User: The target is the sensor of an ECF-type sigma factor from Flavobacteriaceae.

Target sequence: MNRLKYIIIVLLLFVSAQFYAQKPHDYDKIKSLKIAFLTERLNLSSKEAQAFWPIYNEYENNRGKLREKEHTQVYPKVKEPEKLSEKEASAVVELFLEFEQKEEDIRKDFIKKAAGVITAKKTLLLLRSEEEFKRQLIRKYHQKRGESNKNRP

Starting binder: MEILEKELEKSTTAEMLKVMVAYNAYQSPPFGAGDSDYPLSGSNVFAYAKDYLKNADDEDRKAIEESGLLELLREFFGDDYDELFQ

Predicted starting complex, target first:
């Protein structure tokens, strides 16, 4: 009886994780917004765009998969380190460093590939534009919060 | 009119917050890594969500329900979810 209960619980957790991992509507929207923003900022030629966007899409996909794994495997343990033995904490530190290295490797590979197909100048503009996109999201959110507060009865 | 600005103008505050949570979860570096994401860090996104929920009027509560915001916040923040409400 307890084995069946554990199997059902594990299956429910697995199904729930698959369901949330497949909420592409929210993630497709932010990806679409970034693509639109970068398209306007980079002024890529047709040849540059044809070579660049597959590279960008692969980078974003690989980074998203890595972030999802880190969120499930590392974050819960880092959140409450006092609940870990020293041996467990040491393993989590090594796992965290492994994720840090993988993220850096993915970023470096992307930057090198981008510079090879859109030029170094546009690659630097891309990096700056990524920061501008984040700032615009935050600015618009605060604007909407300010408008909402003004309309409160 | 810029495409990004036009699309964001159509979004409710609850929908904007979902986008920012998703950005932090899947597009930006992990918590504490890569300081360039400071405004959209997990702790900042948590603070934005808490402030919005605390000050929500009836129109906000309807938008929150319709957007599915609470479901995303529960998934992303896990055990910290209850802290959003004090």
């Amino acid at each position: 009886m307890n084995r069946l209960k554990y199997i059902i619980i594990v299956l429910l957790l697995f199904v729930s994780a698959q369901f949330y991992a497949q909420k592409p509507h929210d993630y497709d929207k932010i990806k679409s917004l970034k693509i639109a923003f970068l398209t306007e900022r980079l002024n890529l030629s047709s040849k540059e765009a044809q070579a660049f966007w597959p590279i960008y899409n692969e980078y974003e996909n690989n980074r998203g998969k890595l972030r999802e794994k880190e969120h499930t495997q590392v974050y819960p343990k880092v959140k409450e380190p006092e609940k870990l033995s020293e041996k467990e904490a040491s393993a989590v530190v090594e796992l965290f460093l492994e994720f840090e290295q993988k993220e850096e490797d993915i970023r470096k590979d992307f930057i090198k590939k981008a510079a090879g197909v859109i030029t170094a100048k546009k690659t630097l503009l891309l990096l700056r534009s990524e920061e501008e996109f984040k700032r615009q999201l935050i600015r618009k959110y605060h604007q909407k919060r300010g408008e909402s507060n003004k309309n409160r009865p | 009119m810029e495409i990004l600005e036009k699309e964001l103008e159509k979004s409710t505050t609850a929908e904007m917050l979902k986008v920012m949570v998703a950005y932090n979860a899947y597009q930006s570096p992990p918590f504490g890594a890569g300081d360039s994401d400071y405004p959209l860090s997990g702790s900042n996104v948590f603070a934005y969500a808490k402030d919005y929920l605390k000050n929500a009027d009836d129109e906000d509560r309807k938008a929150i329900e319709e957007s599915g915001l609470l479901e995303l916040l529960r998934e992303f923040f896990g055990d910290d979810y209850d802290e959003l409400f004090q």

Model: All structures and effects of changes here are inferred from predictions, not measured.

User: The first binder variant has arginine in place of Glu9, valine in place of Ala22 and valine in place of Phe76. Glu9 pairs with target Lys140, Ala22 has no steady partner, and Phe76 rests on target His71. How does it fare?

Model: It scores level with the start, which remains the reference. Val22 reaches target His25, Tyr27 and Ile30, but Val76 only grazes His71 and Arg9 faces the like-charged Lys140. Gains and losses may cancel.

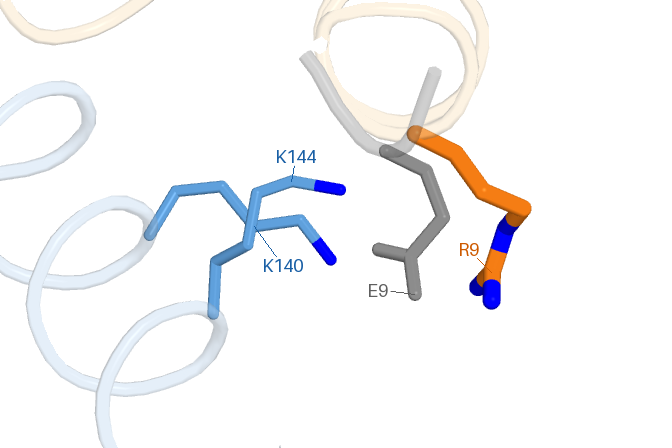
Arginine in place of Glu9 near target Lys140 and Lys144, with the old side chain gray, the new one orange and target residues blue. Only one of the repeated predictions is pictured each time, with dashes for its possible hydrogen bonds; the text goes by what most predictions agree on, which may be fewer bonds.

User: What about alanine in place of Asn24, phenylalanine in place of Pro30 and phenylalanine in place of Tyr48? On the target, Asn24 and Pro30 meet Arg67, and Tyr48 meets Tyr141 and His142.

Model: The result is about even. The binder shifts, Ala24 loses Arg67, and Phe30 finds target Tyr59 and Phe110, perhaps compensating. Phe48 keeps its partners without the hydroxyl.

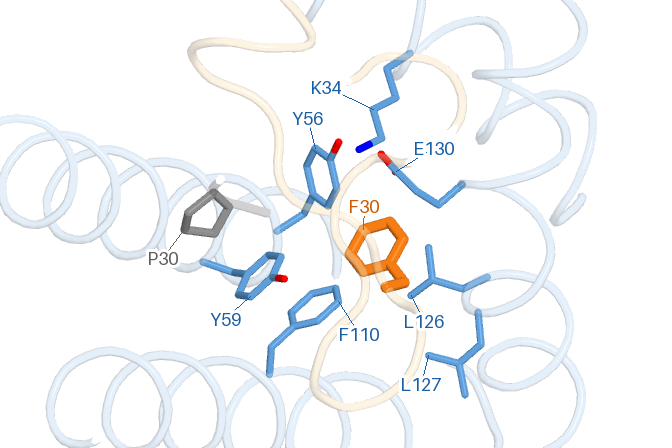
Phenylalanine in place of Pro30 near target Tyr59 and Phe110, with the old binder overlaid on the new pose.

User: And phenylalanine in place of Leu4, which sits among target Leu33, Phe37 and Phe133, with aspartate in place of Gln27, which has a backbone hydrogen bond with target Arg63?

Model: This ties with the reference. Phe4 adds target Ala36, and Asp27 forms salt bridges with target Arg63 and Lys134. Packing lost elsewhere may offset these gains.

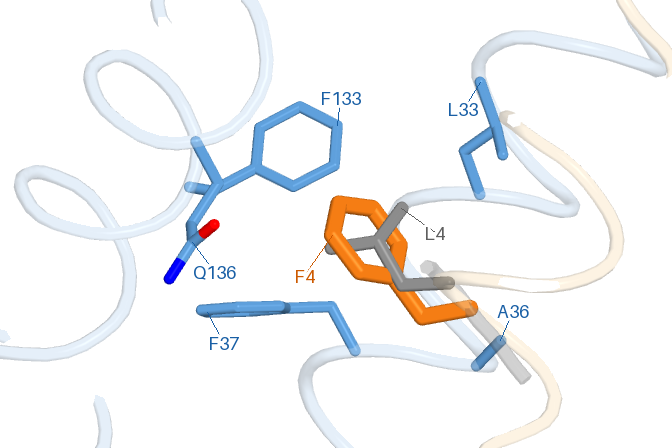
Phenylalanine in place of Leu4 among target Leu33, Ala36, Phe37 and Phe133.

User: Next come glutamine in place of Met16, arginine in place of Ser36 and leucine in place of Asp60. Met16 lies against target Leu137, Lys140, Tyr141 and Lys144; the others make little contact.

Model: It scores far below the reference, and the binder cannot be placed reliably. A polar amide may suit Met16's greasy surroundings poorly, though that change is not isolated.

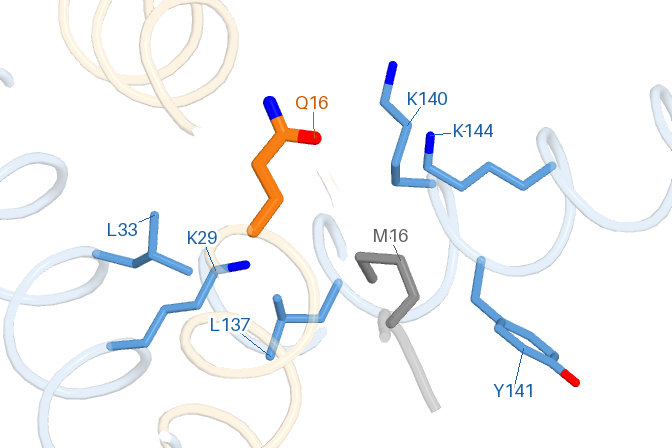
Glutamine in place of Met16 near target Leu137 and Tyr141, with the variant overlaid on the earlier pose.

User: How about leucine in place of Val19 and proline in place of Asp80? Val19 touches target Lys29, Ile30 and Leu137, while Asp80 pairs with target Lys79.

Model: This scores far above the reference and replaces it. Leu19 meets target Leu33, binder Met20 gains target Leu137 and Ile138, and Pro80 has no steady partner. The longer leucine may seat the second helix better, but neither change is tested alone.

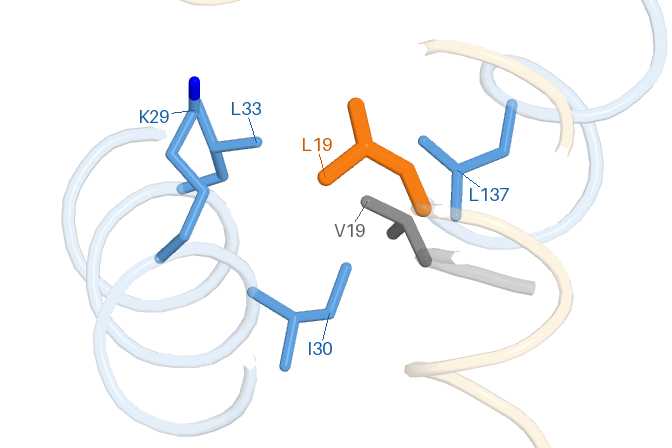
Leucine in place of Val19 among target Lys29, Ile30, Leu33 and Leu137.

User: What of asparagine in place of Ser28 and tyrosine in place of Pro30? In this loop, Ser28 grazes target Arg63 and Arg67, and Pro30 rests on target Glu70.

Model: The pair scores below the reference. Tyr30 hydrogen-bonds to Glu70 and reaches target Val74 and Phe96, but binder Gln27 and Pro29 lose target Lys34 and Glu103. Accommodating the ring may disturb the loop.

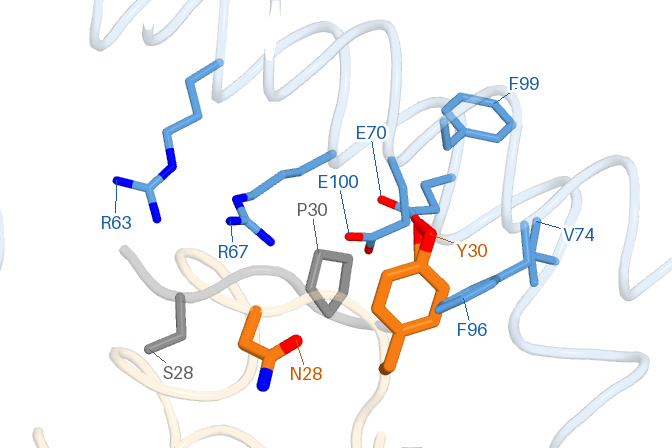
Tyrosine in place of Pro30 and asparagine in place of Ser28 near target Arg67, Glu70 and Phe96.

User: Consider serine in place of Glu2, leucine in place of Tyr26 and tyrosine in place of Gly42. Only Tyr26 has firm partners, target Asp26 and Tyr27.

Model: It scores about the same. Leu26 lies against target Tyr27 and Lys31, apparently an adequate substitute for the ring, while Ser2 and Tyr42 make no firm contact.

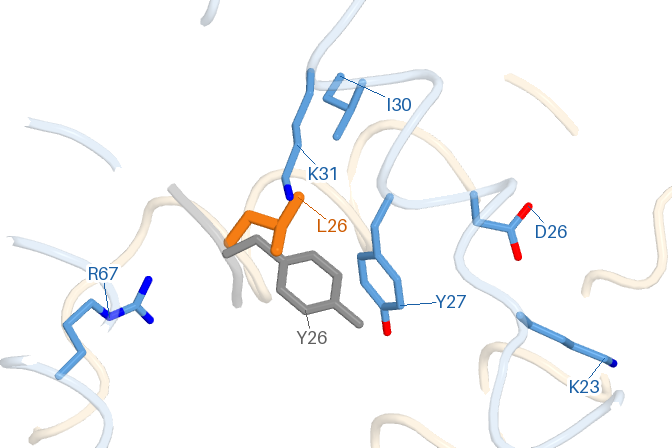
Leucine in place of Tyr26 near target Asp26, Tyr27 and Lys31.

User: And histidine in place of Pro29, which touches target Glu103, with isoleucine in place of Phe31, which touches target Tyr75, Val78 and Phe96?

Model: That also matches the reference. His29 hydrogen-bonds to Glu103 and Ile31 moves to target Leu127, so the loop may simply trade comparable contacts.

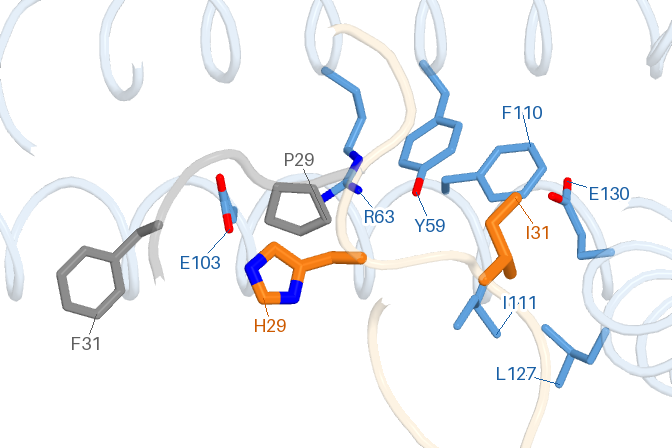
Isoleucine in place of Phe31 and histidine in place of Pro29 near target Glu103 and Leu127, with the old binder overlaid on the new pose.

User: What about glycine in place of Ser28, tyrosine in place of Gly42 and aspartate in place of Pro80? Ser28 brushes target Arg63 and Arg67; the others lack steady partners.

Model: Scoring above the reference, this variant takes over. Gly28 makes a backbone hydrogen bond to Arg67, Tyr42 lies against target His71 and Tyr75, and the restored Asp80 engages target Tyr75 and Lys79. Together they plausibly secure this target helix.

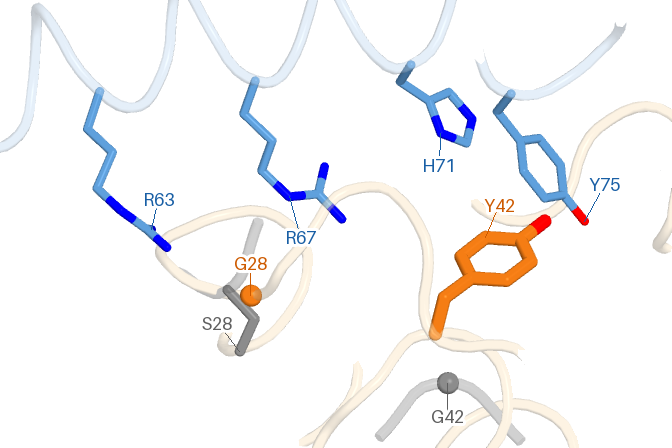
Glycine in place of Ser28 and tyrosine in place of Gly42 near target Arg67, His71 and Tyr75.

User: Now take glutamine in place of Asn24, aspartate in place of Gly28 and aspartate in place of Pro29. Asn24 and Gly28 hydrogen-bond to target Arg67, which Pro29 grazes.

Model: It scores below the reference. Positions 24 and 28 lose their bonds to Arg67, and Asp28 sits near target Glu60. Lost bonding and charge repulsion could both contribute.

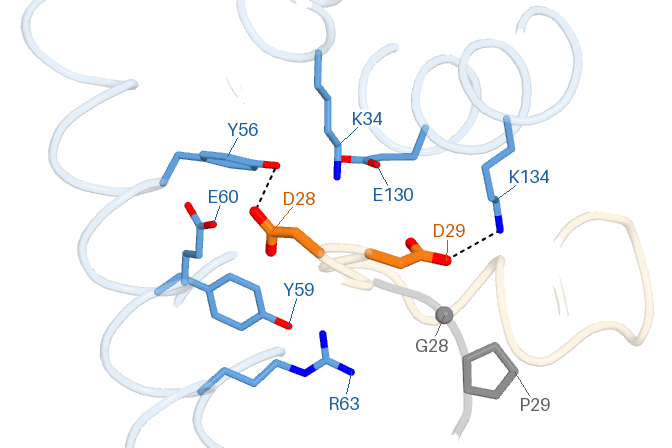
Aspartate in place of both Gly28 and Pro29 near target Glu60 and Arg63, with the old binder overlaid on the new pose.

User: How do aspartate in place of Ser11, aspartate in place of Leu19 and lysine in place of Ala22 fare? On the target, Ser11 bonds to Lys144, Leu19 touches Lys29, Ile30 and Leu33, and Ala22 touches Tyr27 and Ile30.

Model: They score far below the reference. Both aspartates pair with Lys29, but Asp19 loses Ile30 and Leu33, and Lys22 trades Ile30 for target Asp26. Salt bridges probably cannot replace this hydrophobic packing.

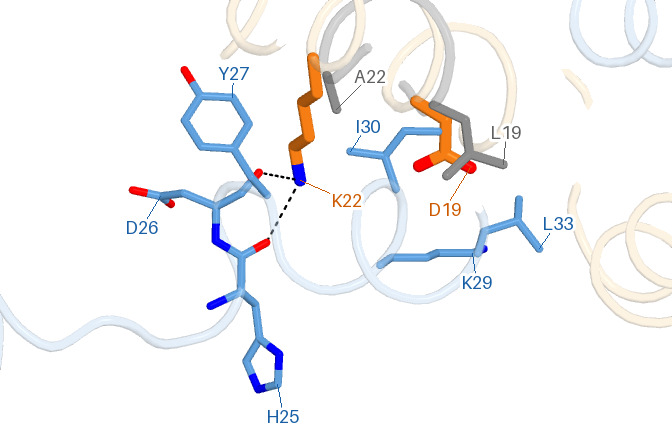
Lysine in place of Ala22 and aspartate in place of Leu19 near target Asp26, Lys29 and Ile30.

User: And leucine in place of Asp51, which pairs with target Arg145, plus tyrosine in place of Leu72, which touches target Asp26?

Model: This one scores below the reference. Leu51 only brushes Arg145, and Tyr72 moves to target Pro24. The missing salt bridge is a plausible cause.

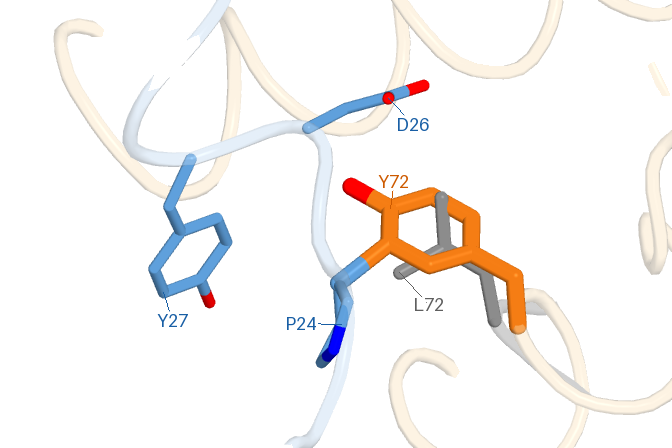
Tyrosine in place of Leu72 near target Pro24, Asp26 and Tyr27.

User: What about phenylalanine in place of Met1, serine in place of Asn24 and glutamine in place of Asp51? Their current target partners are Phe37, Arg67 and Arg145, respectively.

Model: The combination scores below the reference. Phe1 trades Phe37 for a backbone bond with target Glu40, while Ser24 and Gln51 scarcely reach their arginines. Polarity alone may not suffice without the appropriate length or charge.

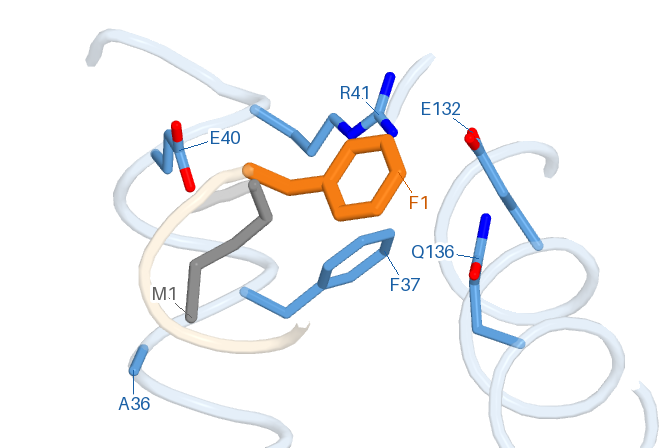
Phenylalanine in place of Met1 near target Phe37 and Glu40.

User: Next are aspartate in place of Met1, glycine in place of Ala22 and leucine in place of Asn24. On the target, Met1 meets Phe37, Ala22 meets Tyr27 and Ile30, and Asn24 meets Arg67.

Model: It scores below the reference too. Asp1 pairs with target Arg41, but Gly22 loses most of its packing and Leu24 keeps only the backbone bond to Arg67. Binder Met16 and Met20 also lose contacts, suggesting a looser second helix.

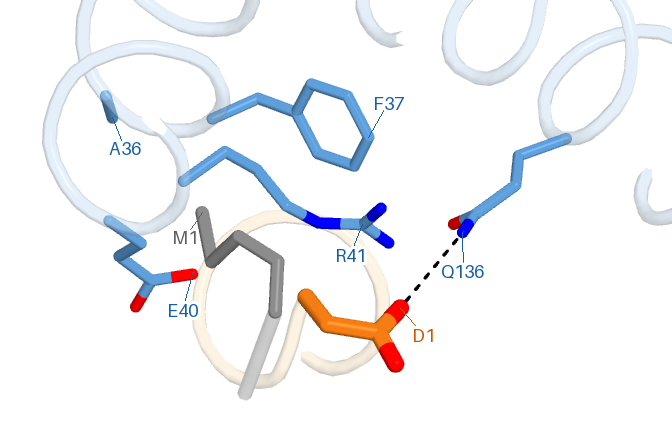
Aspartate in place of Met1 near target Phe37, Glu40 and Arg41.

User: Consider lysine in place of Glu7, leucine in place of Tyr26 and valine in place of Phe76. On the target, Glu7 meets Lys29 and Leu33, Tyr26 meets Ile30, Lys31 and Glu60, and Phe76 grazes Arg67 and His71.

Model: This scores above the reference and is carried forward. Lys7 lies along target Leu33 and Ala36, Leu26 meets target Tyr27 and Lys31, and Val76 brushes Tyr27. Binder Ile3 and Leu8 gain packing, so the first helix may sit better. Leu26 and Val76 each appear in earlier ties, which hints at Lys7 without isolating it.

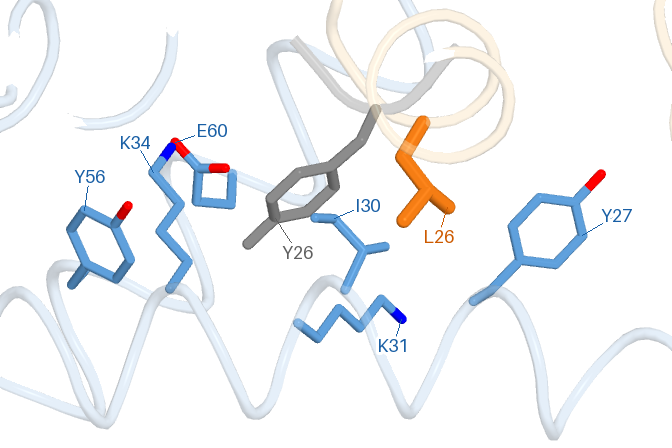
Leucine in place of Tyr26 near target Tyr27, Lys31 and Glu60.

User: What of proline in place of Ser11, glycine in place of Ala25 and leucine in place of Ala56? Ser11 has a backbone bond with target Lys144, Ala25 touches target Tyr27, and Ala56 has no steady partner.

Model: Together they score below the reference. Pro11 keeps the bond and adds target Lys140, but Gly25 only skims Tyr27, and Leu56 hardly reaches target Arg152. Binder Ile3, Leu4 and Lys7 lose contacts, perhaps because the first helix is displaced.

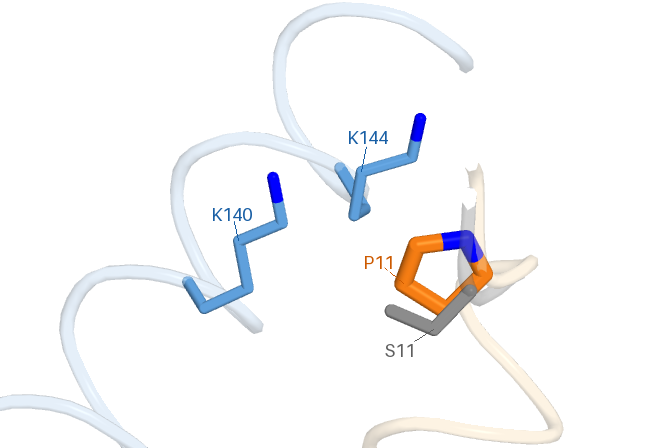
Proline in place of Ser11 near target Lys140 and Lys144.

User: And isoleucine in place of Glu9, which has a backbone bond with target Lys144, plus methionine in place of Leu26, which touches target Tyr27 and Lys31?

Model: It scores on a par with the reference. Ile9 keeps the bond and Met26 keeps Tyr27, so the exact side chains seem to matter little.

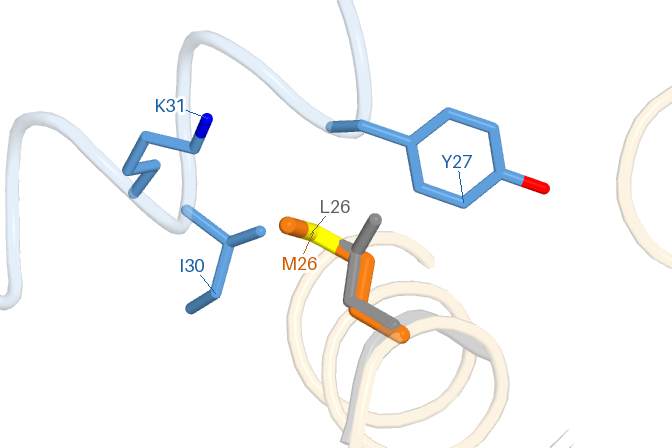
Methionine in place of Leu26 near target Tyr27, Ile30 and Lys31.

User: How about serine in place of Glu2 and alanine in place of Phe31? Glu2 grazes target Glu40; Phe31 nestles among target Glu70, Val74, Tyr75, Val78 and Phe96.

Model: The outcome is essentially unchanged. Ser2 stays peripheral and Ala31 retains only Tyr75. The contacts do not explain why losing the ring costs so little.

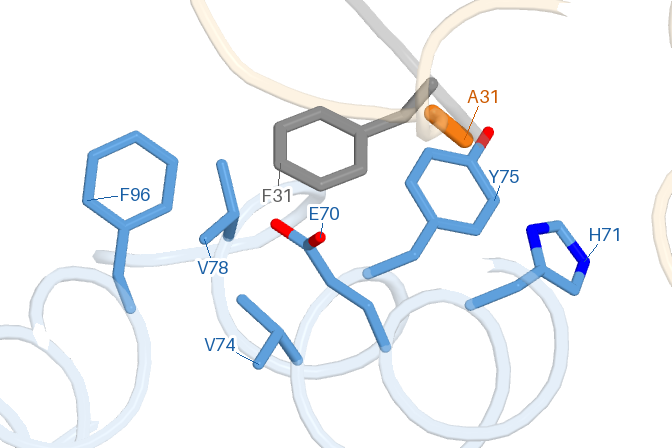
Alanine in place of Phe31 near target Val74, Tyr75, Val78 and Phe96.

User: Which design ranks highest, and what does this target want?

Model: The current reference, which scores far above the start and has a confidently predicted interface. It carries Lys7, Leu19, Leu26, Gly28, Tyr42 and Val76.

Its sequence: MEILEKKLEKSTTAEMLKLMVAYNALQGPPFGAGDSDYPLSYSNVFAYAKDYLKNADDEDRKAIEESGLLELLREVFGDDYDELFQ

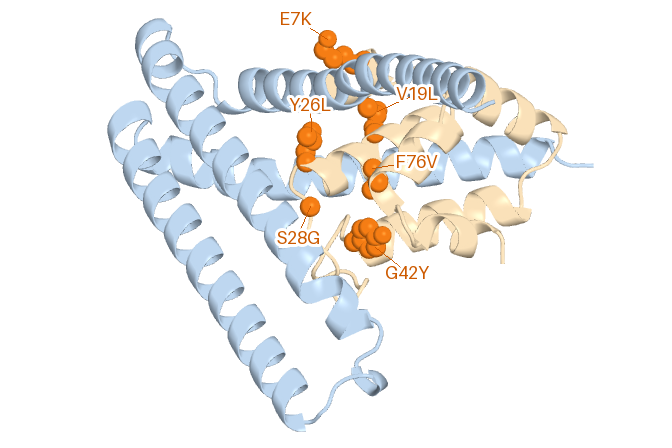
The final complex, with the target pale blue, the binder pale orange and side chains that differ from the start as orange spheres.

The predictions favor a nonpolar face on the binder's second helix: Met16 and Met20 against target Leu137 and Tyr141, Leu19 against target Ile30 and Leu33, and a small hydrophobic residue at 22 against target Tyr27. Binder Ile3, Leu4, Leu8 and the long chain of Lys7 extend that face over target Leu33, Ala36 and Phe37.

Around it, they favor binder Asn24 and Gly28 for target Arg67, aspartates at 51 and 80 for target Arg145 and Lys79, and tyrosine at 42 for target His71 and Tyr75. Binder positions 2, 9, 26 and 31 appear tolerant. Although these lessons come from grouped changes, the predictions argue against polar or charged residues at 16, 19 and 22, glycine at 22 or 25, acid at 28, and giving up the bonds to target Arg67 and Arg145.